Side-chain changes in a minibinder against a clostridial recombinase

The target was a recombinase from Clostridia, with the sequence: MHKEISKQSKIVDEAVKYQKERDKIIADNKKLHNTVKEIKHEYQNKNNTLDLKYDNRKKELEKEYQEKSYNLEYEYKYKVSKLEKENSKLHKIIDKFYETIDKFIHWICVKFDIAEEDNLIRDFQKETNTFLDPEKQIKHEEMEKEWDLER

The starting design was a 66-residue minibinder: RRRLARRFLRRFLSAFARIVRKALASDGDDDTVEDVHDQLDDLSEEFYELADKAADDADDDDDDDD

This is the structural model for those sequences.
Amino acid sequence: MHKEISKQSKIVDEAVKYQKERDKIIADNKKLHNTVKEIKHEYQNKNNTLDLKYDNRKKELEKEYQEKSYNLEYEYKYKVSKLEKENSKLHKIIDKFYETIDKFIHWICVKFDIAEEDNLIRDFQKETNTFLDPEKQIKHEEMEKEWDLER
Amino acid sequence: RRRLARRFLRRFLSAFARIVRKALASDGDDDTVEDVHDQLDDLSEEFYELADKAADDADDDDDDDD
């Protein structure tokens, strides 16, 4: 009888031990399940955050490129327009210079009955062509003084 | 007449050179182009009138052959 009670007490003690072990395994599995859920949630949030950062950076770069492209195109068009205007003005001035010379030569030839092939006309044309070269303006002033000293 | 033509060519060149020097010294704006055109037109008209008078007066005088 005493031996039978001790055997039953030992069986109960083992059952309590297995119950505690089982309860611990169940609790550990529950913690693991919750940890997996948290990791999945953190991973999804990180992916969403990276997607947003990527999209925002892409938009920023696109905007910066468009602003730089616009500014460069504006500056280029401004410079080209300014140069075209200056070139057009210079051409108008030069054309008027040549037109004035040609009209005066023709008029002198008619009024004084001088052939356009005359040395007098050729010398005048040569001097005006030299004068229209800016680097030769000093030489023209020297020739002008020689013309004033004509005998 | 040839001497007279040479004199008018010389005077024209001198006045023309002044206009050219002023135009080259200026920064080219729209007013500068118009001013140059007006000055050249005025120069041409002035010399046409003077040369007309001188040519008409010279018809009473000696030929260059003299």

All structures and binding outcomes described here were computed rather than measured.

The first variant, A23M+H37Q, ranked far worse than the starting design. Binder A23 had grazed target F97, and binder H37 had rested against target K96. The variant could not be placed reliably on the target, so its contacts offered no explanation, and neither mutation could be blamed alone. The starting design remained the parent sequence.

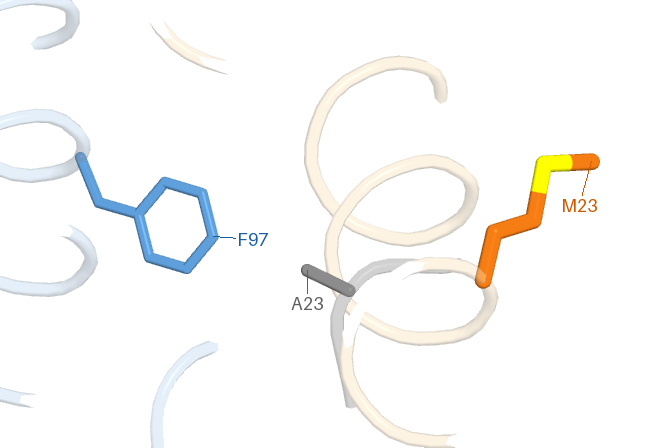
A23M near target F97, with the variant superimposed on the earlier pose, the old side chain in gray, the new one in orange and the target in blue. These views use one predicted model apiece and draw its polar contacts as dashes; some don't hold up in repeat predictions, and the text doesn't count them.

F8L was predicted to bind more tightly and became the parent sequence. In the binder's first helix, phenylalanine had lain against target F112, whereas leucine met both F112 and I108. The smaller, branched side chain probably fitted this hydrophobic surface better than a flat ring.

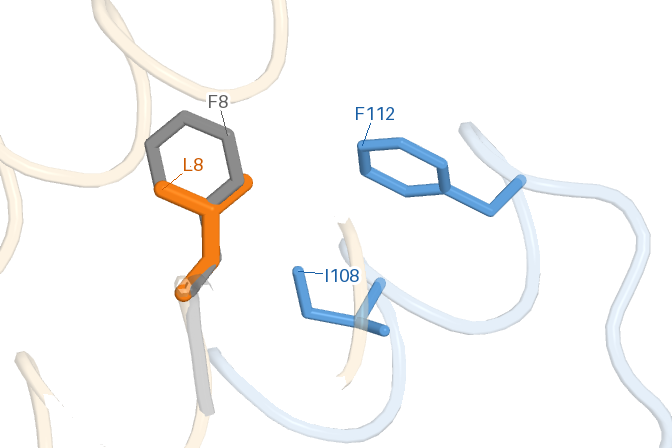
F8L with target I108 and F112.

Y48F left the ranking about the same and was not kept. Without its hydroxyl, this second-helix ring still contacted target F104 and W107 and also reached K103, while binder F16 lost contact with target L132. The hydroxyl appeared to contribute little.

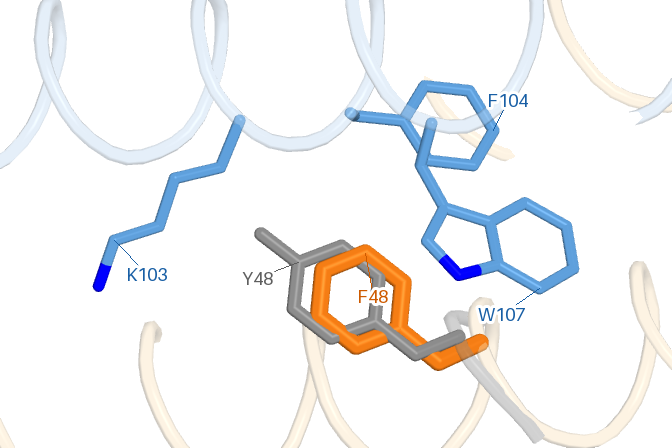
Y48F with target K103, F104 and W107.

The calculation was indifferent to D29N, and the parent sequence stood. Aspartate and asparagine at this binder loop position both only brushed target K89, which may be why removing the negative charge mattered little.

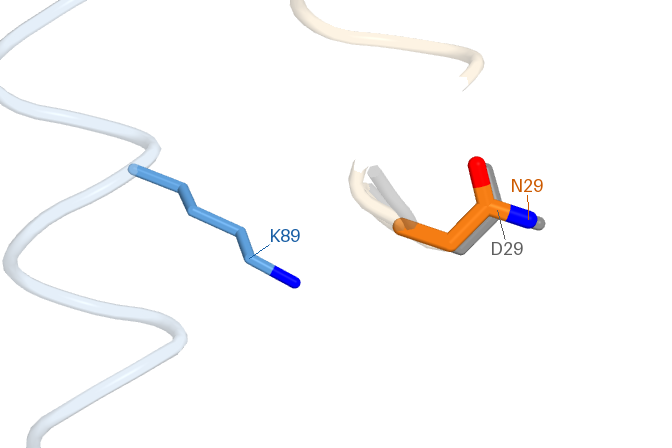
D29N beside target K89.

R2D+D30G was expected to reduce affinity and was discarded. Binder R2 had formed a salt bridge with target D118 and leaned on L120, while binder D30 had paired with target K89. Afterwards, D2 only skimmed target I114 and L120, G30 scarcely reached K89, and binder L4 lost target F112. The missing salt bridges were a plausible cause, although their effects could not be separated.

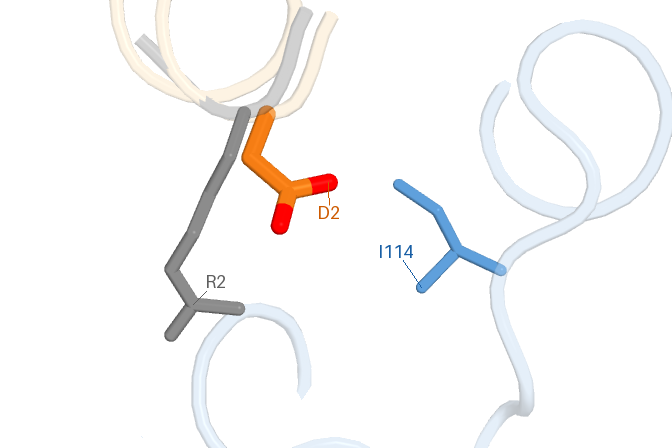
R2D near target I114, with the old binder superimposed on the new pose.

L13Q+Y48F produced no clear predicted change and was not adopted. Binder L13, in the first helix, had contacted target F124 and E127; glutamine instead hydrogen-bonded to E127 and met F131. Binder F48 retained target F104 and W107, added K103 and made a backbone hydrogen bond to W107. Since Y48F alone had been neutral, position 13 seemed to tolerate a polar side chain.

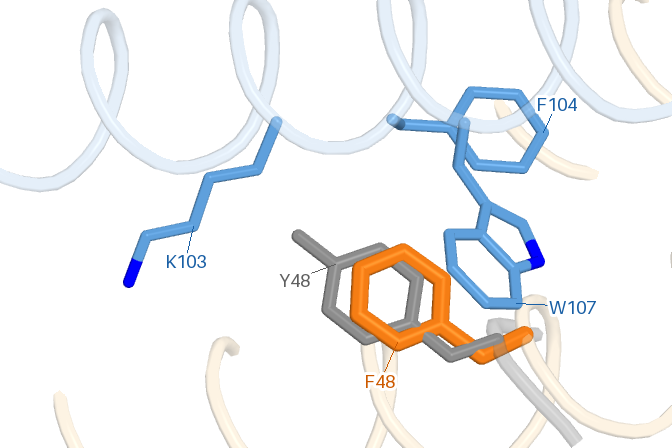
Y48F, from the double variant, with target K103, F104 and W107.

R1G+A51V was favored by the calculation, and both mutations were carried forward. Binder R1 had hydrogen-bonded to the backbone of target K111 and rested on F112, which glycine hardly reached. In the second helix, A51 had made only glancing contact with target W107, I108 and F112, whereas valine settled against these and against F104 and K111. Binder R21 also gained a salt bridge to target E144. Better filling of a hydrophobic patch was a likely explanation, though this variant did not isolate it.

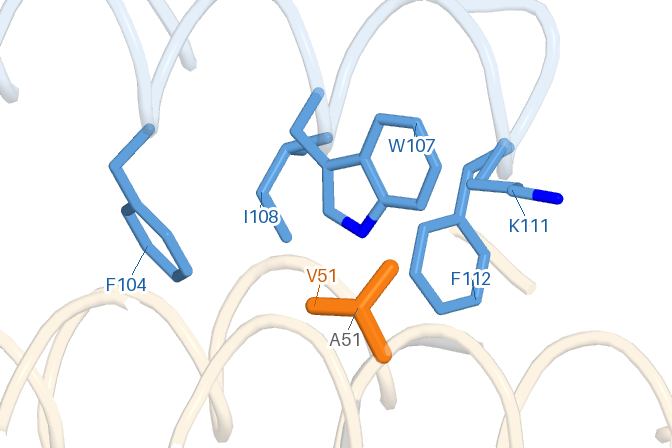
A51V among target F104, W107, I108, K111 and F112, with the old binder superimposed on the new pose.

R10L ranked level with the parent sequence and was set aside. In the first helix, arginine had lain along target W147 and formed a salt bridge with E150. Leucine contacted target F124, M143 and W147, while binder R21 lost its bridge to target E144. Added hydrophobic contact may have offset the lost charge pairs.

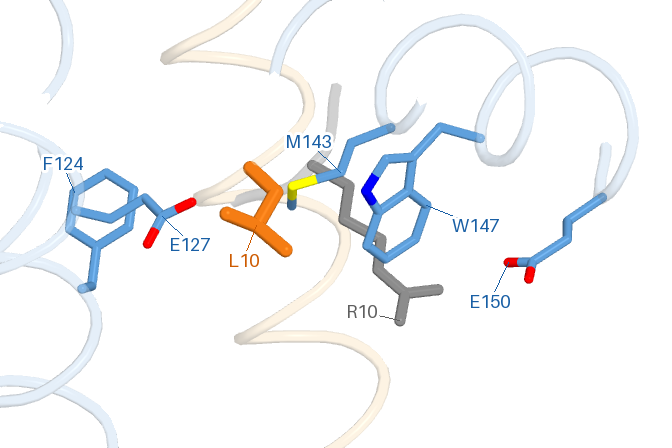
R10L with target F124, E127, M143, W147 and E150.

R2H+L9Q brought a large predicted loss and was rejected. Histidine gave up the arginine's contacts with target D118 and L120 and merely grazed F112. Binder L9 had sat among target F104, L120 and F124; glutamine kept the first two and exchanged F124 for I108. Binder R6, R21 and Y48 also lost contacts, although A5 gained target I108. A polar amide among nonpolar groups was probably costly, but the missing salt bridge could also have contributed.

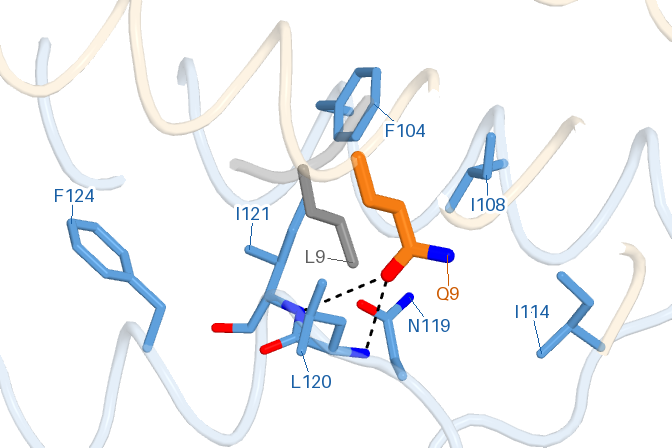
L9Q with surrounding target residues, including F104, I108, L120 and F124.

F47E was expected to leave affinity about the same and was not retained. Glutamate lay against target F104 as phenylalanine had, and binder F12 gained contact with target I101. This second-helix position apparently did not require an aromatic ring.

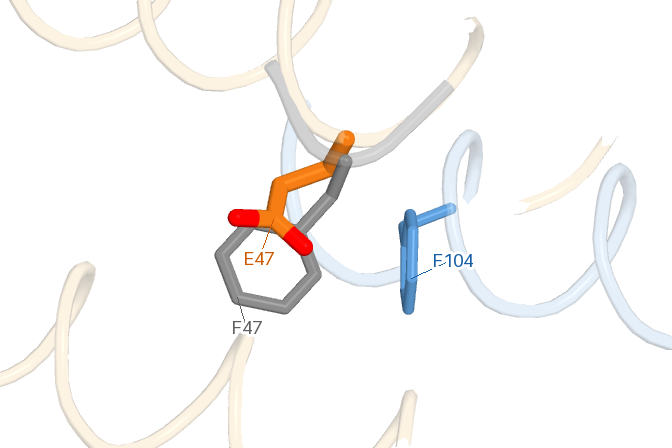
F47E beside target F104.

F16T+L24F ranked better and supplied the next parent sequence. Both sites lay in the first helix. Threonine preserved the contacts of F16 with target F97 and I101 but not F131. L24 had lacked a consistent partner, whereas phenylalanine reached target L90, I93 and I94. Elsewhere, binder L9 traded target L120 for I105 and I108, binder R10 paired with target E127, and binder V20 and V36 lost target F131 and F97, respectively. Covering a further hydrophobic patch may have helped, but the predicted gain belonged to the two mutations together.

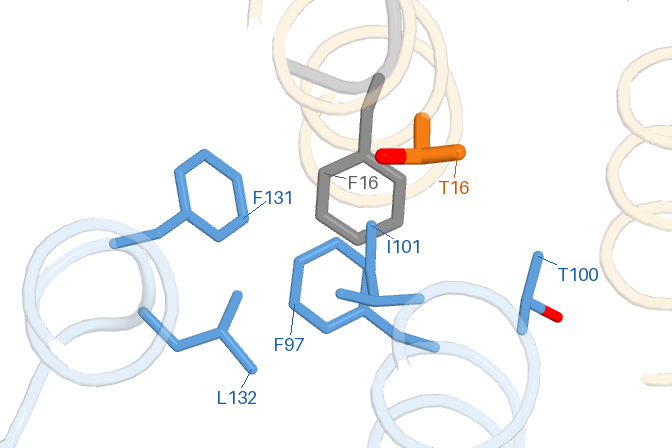
F16T with target F97, T100, I101, F131 and L132.

G28H was neither favored nor disfavored, so glycine stayed. This binder loop residue had made a backbone hydrogen bond to target K89, while histidine made no persistent contact. That bond appeared dispensable.

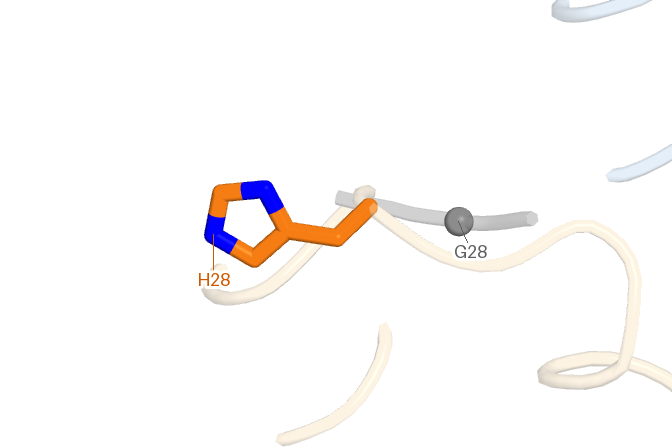
G28H, with the old binder superimposed on the new pose and no target residue near enough to draw.

D27E also made little difference to the ranking and was dropped. Neither acidic side chain engaged the target steadily from the binder's loop. The salt bridge between binder D30 and target K89 disappeared without evident cost, suggesting that it was not essential in this parent sequence.

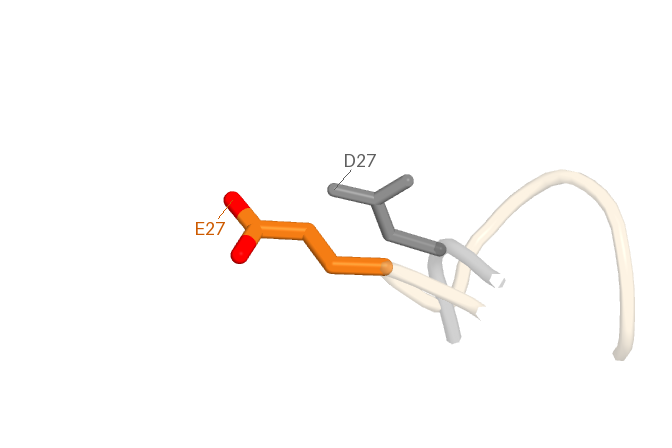
D27E, with the old binder overlaid on the new pose and the target too distant to show.

The reversion G1R ranked about the same as the parent sequence, which kept its glycine. Arginine restored the hydrogen bond to the backbone of target K111 and the closer contact with F112. The indifference of this terminal position suggested that A51V had been responsible for the earlier predicted gain from R1G+A51V.

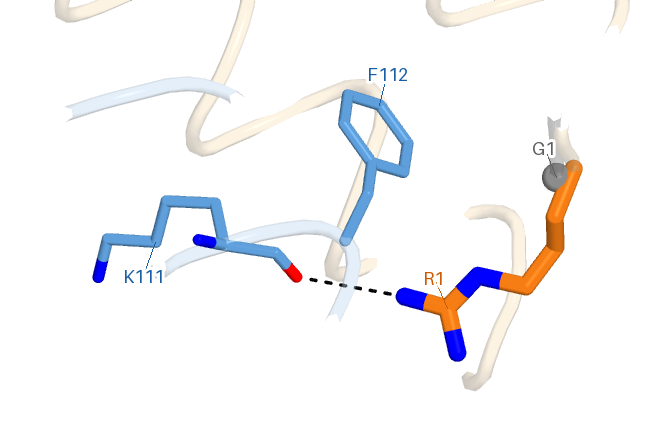
G1R with target K111 and F112, the old binder being superimposed on the new pose.

With H37W, predicted binding was essentially unchanged, and the mutation was not kept. Tryptophan maintained this second-helix position's contact with target K96 but lost the histidine's hydrogen bond to the K92 backbone. Elsewhere, binder L13 met target W147 and binder R18 paired with target D148, while binder R11 approached the like charge of target R151. These changes may have cancelled out.

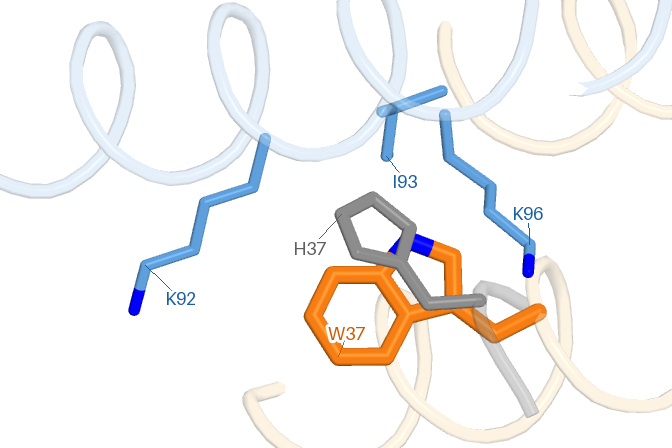
H37W with target K92, I93 and K96.

L13Y was expected to enhance affinity and entered the parent sequence. Leucine had contacted target F97, F124, E127 and T128. Tyrosine kept all but E127, extended to I101, H140 and W147, and hydrogen-bonded to H140 and the T128 backbone. Binder R10 gained a salt bridge to target E150 and binder S14 engaged target E144 and D148, although binder A17 and R21 lost interactions with target F131. Glutamine had also made a hydrogen bond here without a predicted gain, so the advantage probably lay in combining a large ring with a polar tip.

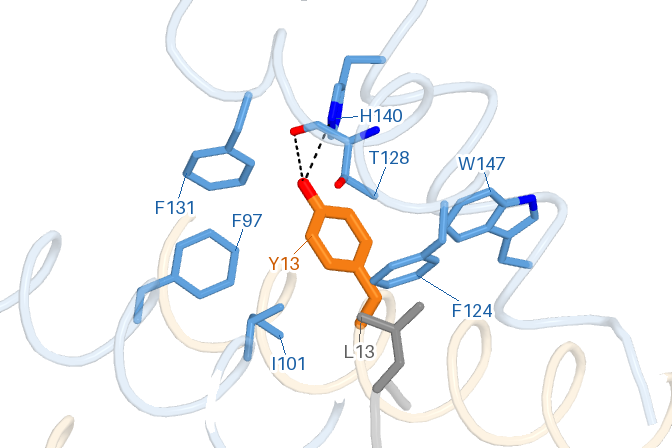
L13Y among target F97, I101, F124, T128, F131, H140 and W147.

L9I was predicted to bind more weakly, and leucine was retained. Both isomers contacted target F104, I105, I108 and F124, so the local contacts did not explain the result. Farther along the helix, binder Y13 lost its hydrogen bond to target T128, binder A17 exchanged target F97 for F131, and binder R21 no longer rested against target E144. Branching nearer the backbone may have shifted how the helix sat.

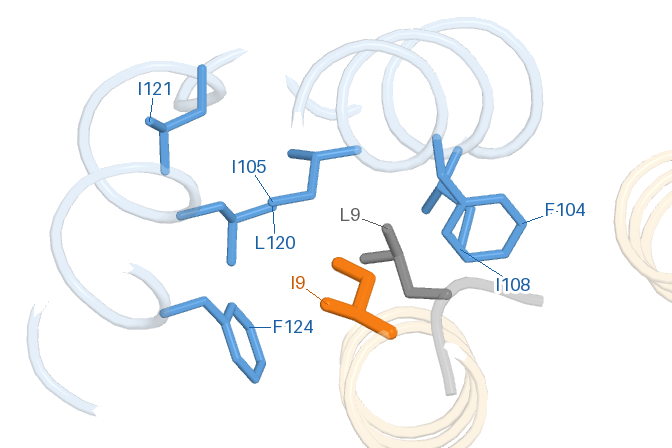
L9I with target F104, I105, I108, L120, I121 and F124.

F12D was strongly disfavored by the calculation and was discarded. In the first helix, F12 had nestled against target T100, I101 and F104. No dependable model of the variant complex emerged, leaving the aspartate's contacts unknown. Replacing a large ring with a short, charged group probably removed packing and made burial at this mostly nonpolar site costly.

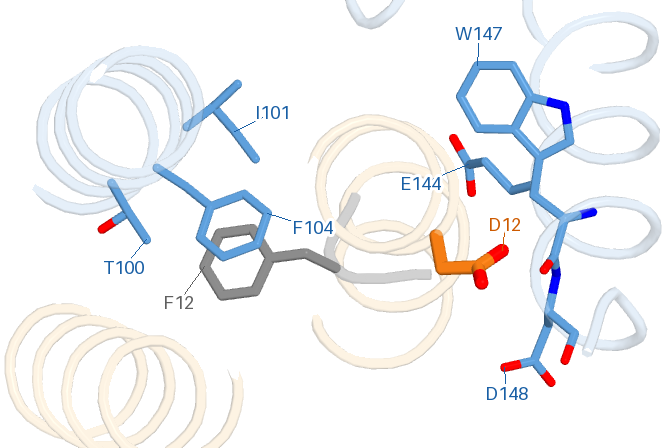
F12D with target T100, I101, F104, E144, W147 and D148, the variant being superimposed on the earlier pose.

The best design carried R1G+F8L+L13Y+F16T+L24F+A51V and ranked far better than the starting design, with a confidently predicted interface. Its sequence was: GRRLARRLLRRFYSATARIVRKAFASDGDDDTVEDVHDQLDDLSEEFYELVDKAADDADDDDDDDD

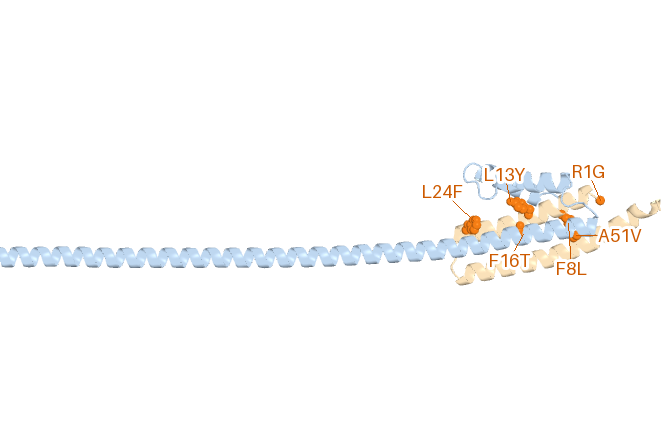
The final complex, with the target in pale blue, the binder in pale orange and the side chains that differ from the start as orange spheres.

Overall, the predictions favored a binder that covered the target's hydrophobic face from L90 to F112 with well-fitted side chains. The binder's first helix carried much of this interface, with leucine at position 8 against target I108 and F112, leucine at 9 against F104, I105, I108 and F124, and phenylalanine at 12 against T100, I101 and F104. Tyrosine was preferred at position 13, where it combined aromatic packing with hydrogen bonds to target T128 and H140. Threonine at 16 and phenylalanine at 24 were favored as a pair. On the second helix, valine at 51 appeared to fill the patch around target W107 better than alanine.

Around this core, the calculation supported keeping binder R2 opposite target D118, although it was only ever replaced alongside another mutation. The substitutions tried at binder positions 1, 10, 27 to 29, 47 and 48 mattered little, as did H37W, so an added contact did not guarantee a predicted gain. The predictions argued against an acidic residue at position 12, isoleucine at 9, and the combinations A23M+H37Q, R2D+D30G and R2H+L9Q.